Q: How does an antibody grip a site crowded with acidic side chains, with only a few leucines and basic residues among them?

A: It has to offer polar partners to make up for the water it displaces, while covering the available nonpolar surface. Here the site belongs to a BON domain-containing protein from Nocardioidaceae. All structures and binding effects discussed are computed predictions, not laboratory measurements.

Q: The target sequence is: MNEQLARDLERDIASDPRTNELGIRLQVRGERLVVSGEVASEERRATVLEVVREHDTGLEIVDHIMLSAEPGPGGPDHEQIDPPQRS

The starting antibody Fv is: VH: QVQLVQSGAEVKKPGASVKVSCKASGYTPTYLAYHWVRQAPGQGLEWMGRIAANVSVAKYAPRLQDRVTMTRDTSTSTVYMELSSLRSEDTAVYYCARGDRGFPLGYWGQGTTVTVSS VL: DVVMTQSPLSLPVTLGQPASISCKSSQSLVTDLGKIQLHWFQQRPGQSPRRLIYKASNRDSGVPDRFSGSGSGTDFTLKISRVEAEDVGVYYCMQSEQIPYTFGQGTRLEIK

How are the residues labelled?

A: Binder residues carry HC for heavy chain or LC for light chain; the rest are the target's. Numbering is sequential along each chain. Each variant is compared with the parent, the best design so far.

Q: What happens with HC Y31H and HC P104H together?

A: The predicted effect is negative. HC His31 keeps the tyrosine's packing against Leu5, Asp8, Leu9, Asp12, His55 and Thr57, and hydrogen-bonds to His55 as well as Asp12. HC His104 bonds to Asp56, which the proline only grazes. However, HC Ala52 loses Gly58, and HC Ala53 loses Leu5 and its backbone bond to Thr57. That loosening of CDR-H2 may be the cost, though neither edit can be blamed alone.

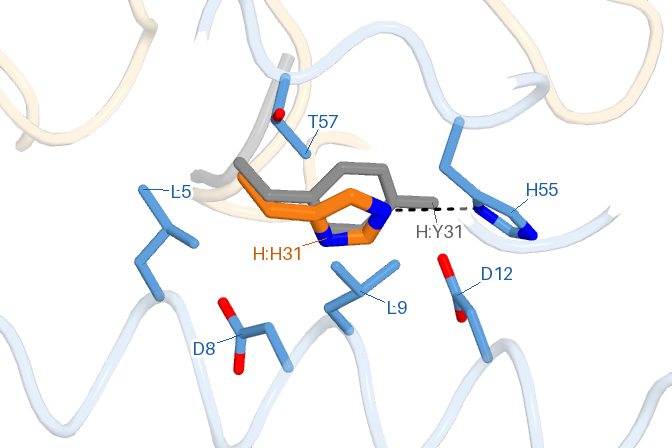
HC Y31H with Leu5, Asp8, Leu9, Asp12, His55 and Thr57, showing the old side chain in gray, the new in orange and target residues in blue. Throughout, dashed lines are the polar contacts of just the one model drawn; a bond that most other predictions lack is treated as absent in the text.

Q: What about HC R50Q, in CDR-H2?

A: It comes out neutral. The arginine lies against Gly58 and hydrogen-bonds to its backbone, whereas glutamine hardly reaches it. The salt bridge from HC Lys59 to Glu31 also goes, so both links seem dispensable.

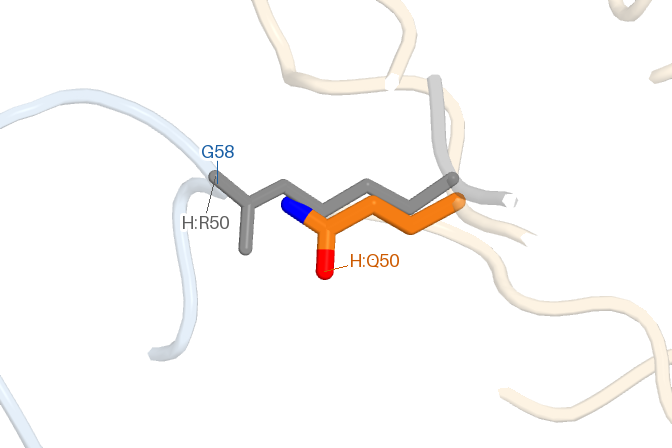
HC R50Q beside target Gly58.

Q: And HC P104G with LC L33N?

A: The prediction is essentially unchanged. In CDR-H3, glycine skims Asp56 as proline does. In CDR-L1, asparagine gives up the leucine's nonpolar contact with Ala46 and Leu49 and only brushes Arg53, with no evident net penalty for the pair.

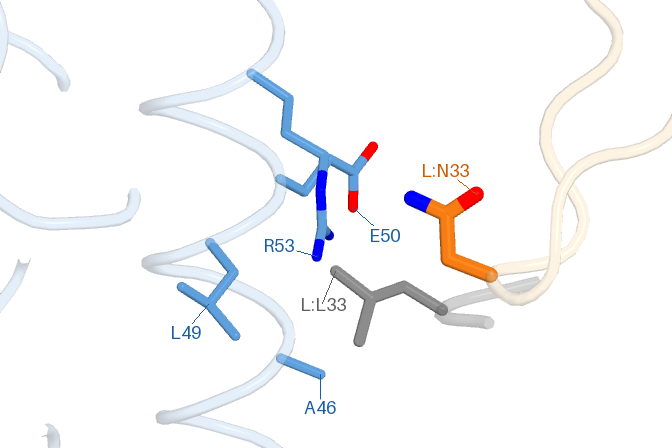
LC L33N with target Ala46, Leu49, Glu50 and Arg53.

Q: How does HC V55G fare?

A: Its predicted effect is positive, and this variant becomes the parent. Neither residue has a steady target contact at this CDR-H2 position. Elsewhere, HC Ala33 gains packing against Thr57, while the HC Arg50 hydrogen bond and HC Lys59 salt bridge disappear. Glycine may permit a backbone turn that valine resists, but direct contacts do not explain the gain.

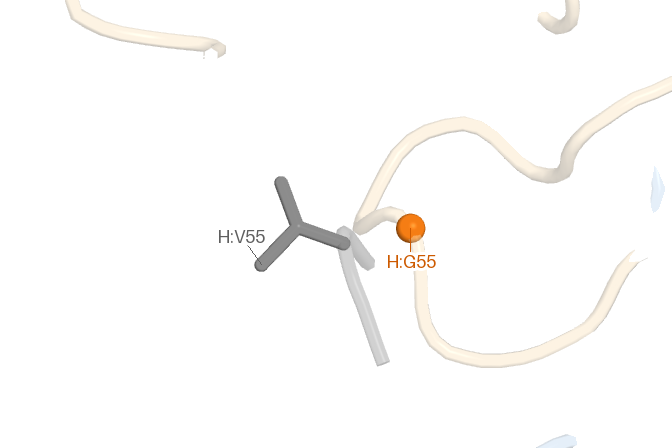
HC V55G, with no target residue near enough to draw.

Q: What does HC R101S do in CDR-H3?

A: The modelled effect is neutral. In this parent, arginine bonds to the Asp12 backbone and rests against His55. The shorter serine makes only glancing contact with Glu54 and His55, suggesting that the long side chain contributes little overall.

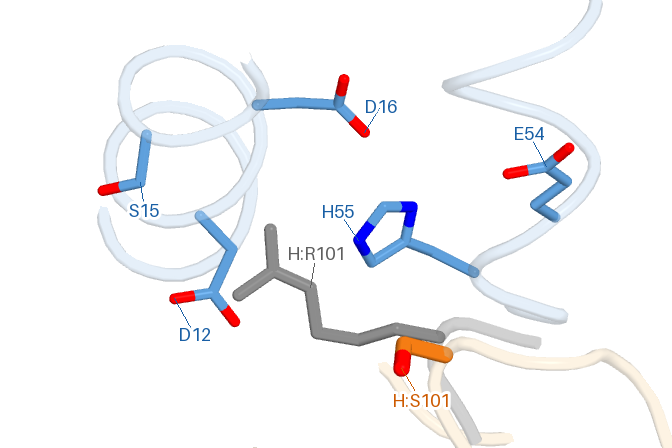
HC R101S with target Asp12, Ser15, Asp16, Glu54 and His55.

Q: Suppose HC G102A is combined with LC T31D?

A: The pair has a positive predicted effect, and both edits are carried forward. HC Ala102, like glycine, scarcely meets Glu54. LC Asp31 turns the threonine's faint contact with Arg53 into a salt bridge, and neighbouring LC Asp32 gains one there too. HC Arg101 also gains packing and a salt bridge with Asp12. Matching a basic residue on an acidic helix is a plausible explanation, although neither edit is tested separately.

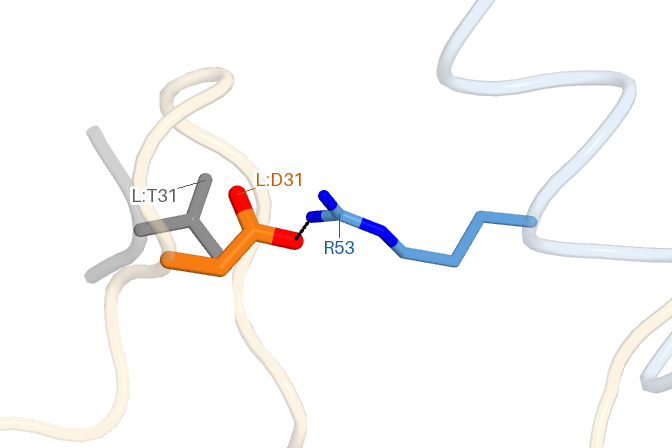
LC T31D beside target Arg53.

Q: What follows from HC A52L plus HC R101W?

A: Here the predicted effect is negative. HC Leu52 covers Gly58 and Leu59, as alanine already does. HC Trp101 keeps His55 but loses the arginine's packing and salt bridge with Asp12. Although HC Tyr27 now packs against Asp12, contacts vanish between HC Thr30 and Asp8, HC Ala33 and Thr57, and HC Thr74 and Met1. Extra bulk at either position may shift how the heavy chain sits.

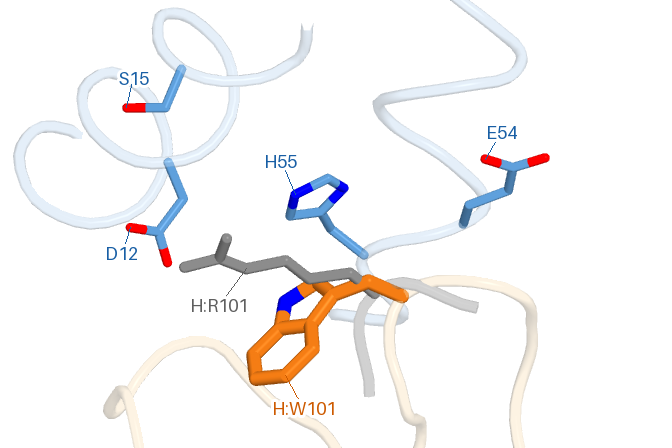
HC R101W with target Asp12, Ser15, Glu54 and His55.

Q: And HC T30S, in CDR-H1?

A: That is neutral in the prediction. Serine retains the hydroxyl and the hydrogen bond to Asp8, so threonine's methyl group appears unnecessary. The HC Arg101 salt bridge to Asp12 drops out without apparent cost.

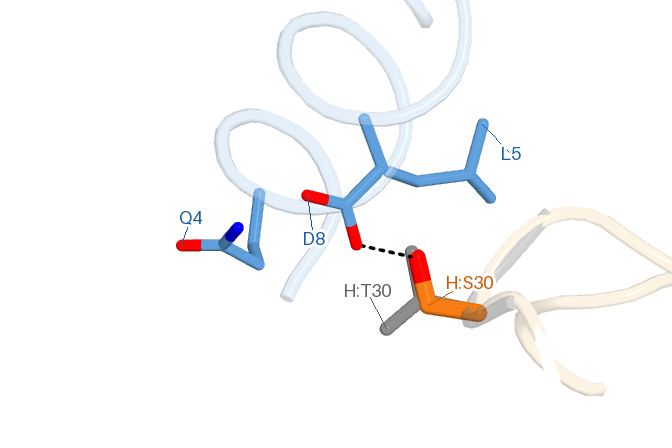
HC T30S with target Gln4, Leu5 and Asp8.

Q: How about HC V57N?

A: Predicted binding stays level. Asparagine lies against Glu31 like valine and adds a hydrogen bond to the Gly58 backbone, while nearby HC Asn54 gains one to the Gly30 backbone. These new CDR-H2 bonds may merely replace bonds to water.

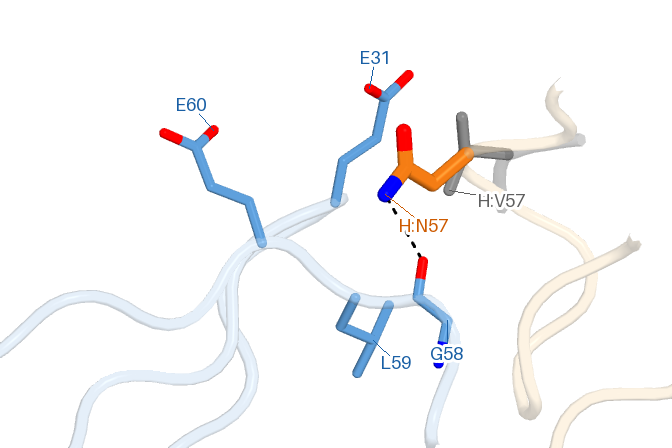
HC V57N with target Glu31, Gly58, Leu59 and Glu60.

Q: And next door, HC S56M?

A: Again the computed effect is neutral. Methionine exchanges serine's hydrogen bond to the Gly30 backbone for packing there. HC Asn54 picks up a bond to that backbone and HC Phe103 meets Arg53, but HC Arg101 lets go of Asp12. The gains and losses may cancel.

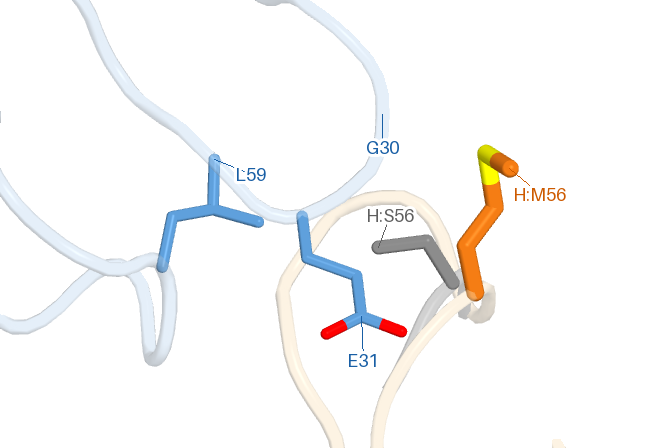
HC S56M with target Gly30, Glu31 and Leu59.

Q: What is the result of HC P104K?

A: A positive effect is predicted, making this the new parent. Lysine packs against Asp56, which proline hardly reaches. Its charge may suit the acidic surroundings, although no salt bridge to Asp56 appears. Simply removing proline seems a weaker explanation, since the glycine and histidine variants bring no gain, but each of those carries a second edit. Meanwhile, HC Arg101 loses its packing against Asp12 and His55, and LC Lys55 comes near the like-charged Arg18.

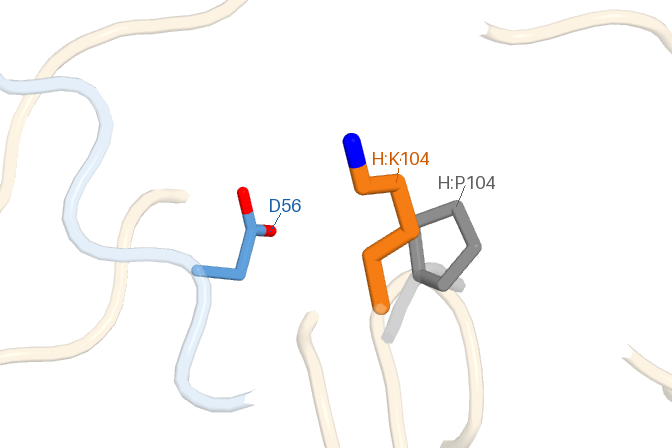
HC P104K beside target Asp56.

Q: Where does HC V57L leave things?

A: About level with the parent, a neutral prediction. Leucine rests against Glu31 just as valine does, and framework residue HC Thr74 loses Met1. The larger side chain finds no new partner.

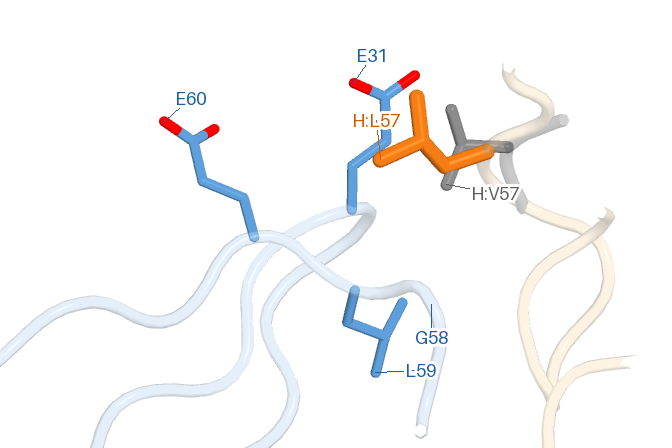
HC V57L with target Glu31, Gly58, Leu59 and Glu60.

Q: What about LC K35R, in CDR-L1?

A: The swap is predicted to be neutral. Both side chains pack against Glu50 and form a salt bridge with it, so either basic group seems to serve.

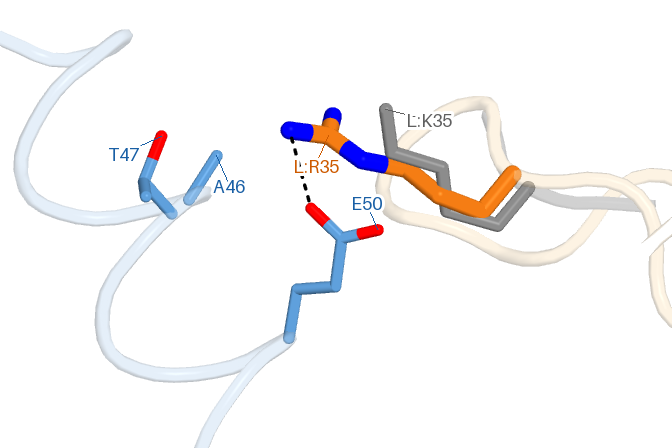
LC K35R with target Ala46, Thr47 and Glu50.

Q: And HC L32R, in CDR-H1?

A: No appreciable effect is predicted. Leucine only brushes His55 and Asp56, while arginine hydrogen-bonds to His55. It forms no salt bridge, so proximity to an acid does not guarantee a charge pair.

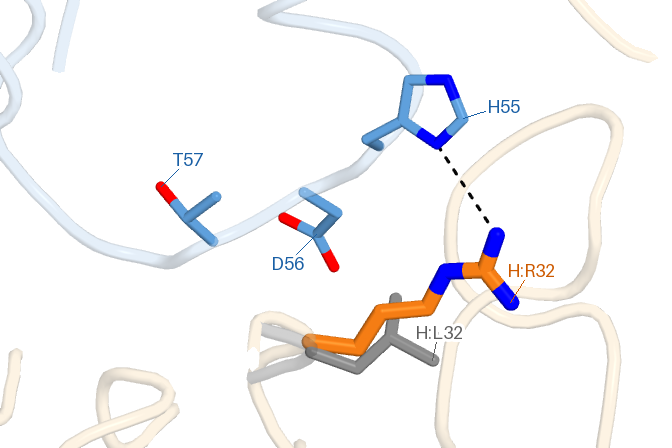
HC L32R with target His55, Asp56 and Thr57.

Q: How do HC Y31F and HC A53L fare together?

A: Their predicted effect is negative. Lacking the hydroxyl, HC Phe31 loses the parent's hydrogen bonds to Asp12 and His55, along with packing against Leu5 and Thr57. HC Leu53 keeps alanine's Leu5 contact and backbone bond to Thr57, and adds packing against Thr57 and Leu59. HC Val57 also reaches Leu59, but HC Thr30, HC Asn54 and HC Thr74 lose Asp8, Asn2 and Met1, respectively. The missing hydroxyl, the added bulk or both may loosen the hold on the target's first helix.

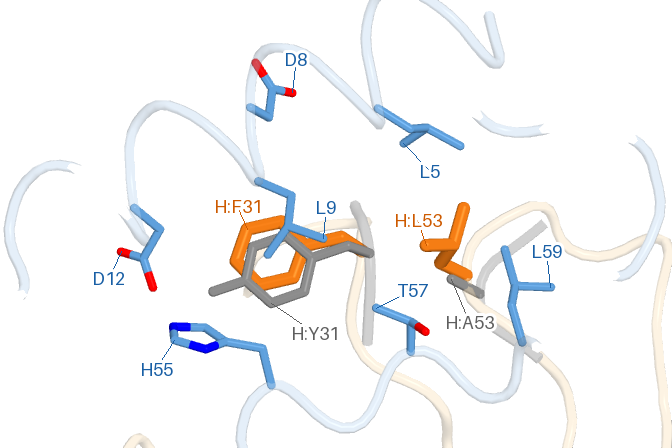
HC Y31F and HC A53L with target Leu5, Asp8, Leu9, Asp12, His55, Thr57 and Leu59.

Q: What does HC T30S do on the current parent?

A: Its predicted effect is neutral here too. Either hydroxyl bonds to Asp8, and the parent keeps its threonine.

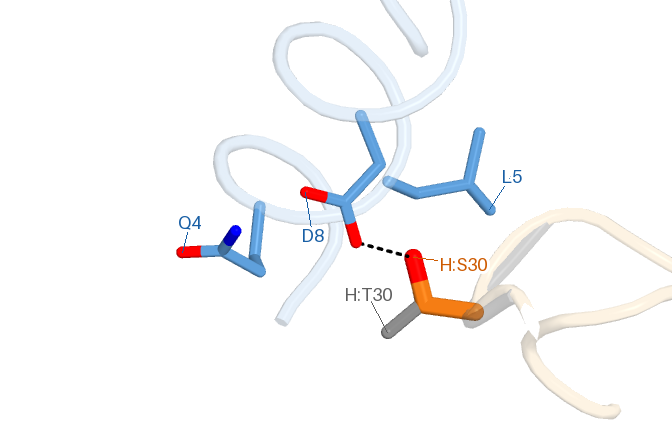
HC T30S near target Gln4, Leu5 and Asp8.

Q: Which design ranks highest overall?

A: The one carrying HC V55G, HC G102A, HC P104K and LC T31D. Relative to the start, the predicted effect is large and positive, and the interface is modelled with confidence.

Its sequence is: VH: QVQLVQSGAEVKKPGASVKVSCKASGYTPTYLAYHWVRQAPGQGLEWMGRIAANGSVAKYAPRLQDRVTMTRDTSTSTVYMELSSLRSEDTAVYYCARGDRAFKLGYWGQGTTVTVSS VL: DVVMTQSPLSLPVTLGQPASISCKSSQSLVDDLGKIQLHWFQQRPGQSPRRLIYKASNRDSGVPDRFSGSGSGTDFTLKISRVEAEDVGVYYCMQSEQIPYTFGQGTRLEIK

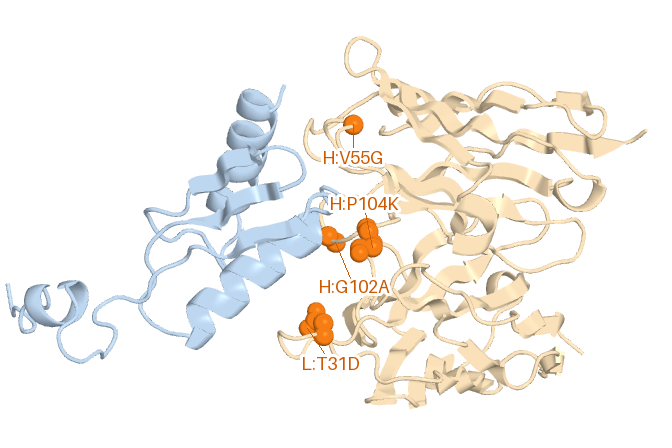
The whole final complex, with the target pale blue, the binder pale orange and side chains that differ from the start as orange spheres.

Q: So what does this target want from a binder?

A: The predictions favor a tyrosine at HC 31, packed among Leu5, Leu9 and their neighbours and hydrogen-bonded to Asp12 and His55. Around it, HC Tyr27, a hydroxyl at HC 30 and HC His35 bond to Asp12, Asp8 and Asp56, respectively. Alanines at HC 33 and HC 53 pair backbone to backbone with the Asp56 and Thr57 loop, and glycine is preferred to valine at HC 55.

They also favor locally matched charge: aspartates at LC 31 and LC 32 for Arg53, in a design with alanine at HC 102; lysine or arginine at LC 35 for Glu50; LC Lys55 for Glu50 and Glu54; and lysine at HC 104 against Asp56. HC 32, HC 50, HC 56 and HC 57 tolerate the edits tried.

The combinations to avoid are those that replace HC Tyr31 or add bulk at HC 52, HC 53 or HC 101, though that evidence comes only from paired edits. Each such variant gains a contact somewhere while losing others along the first helix or the Thr57 loop, so the predictions favor keeping those two anchor regions intact.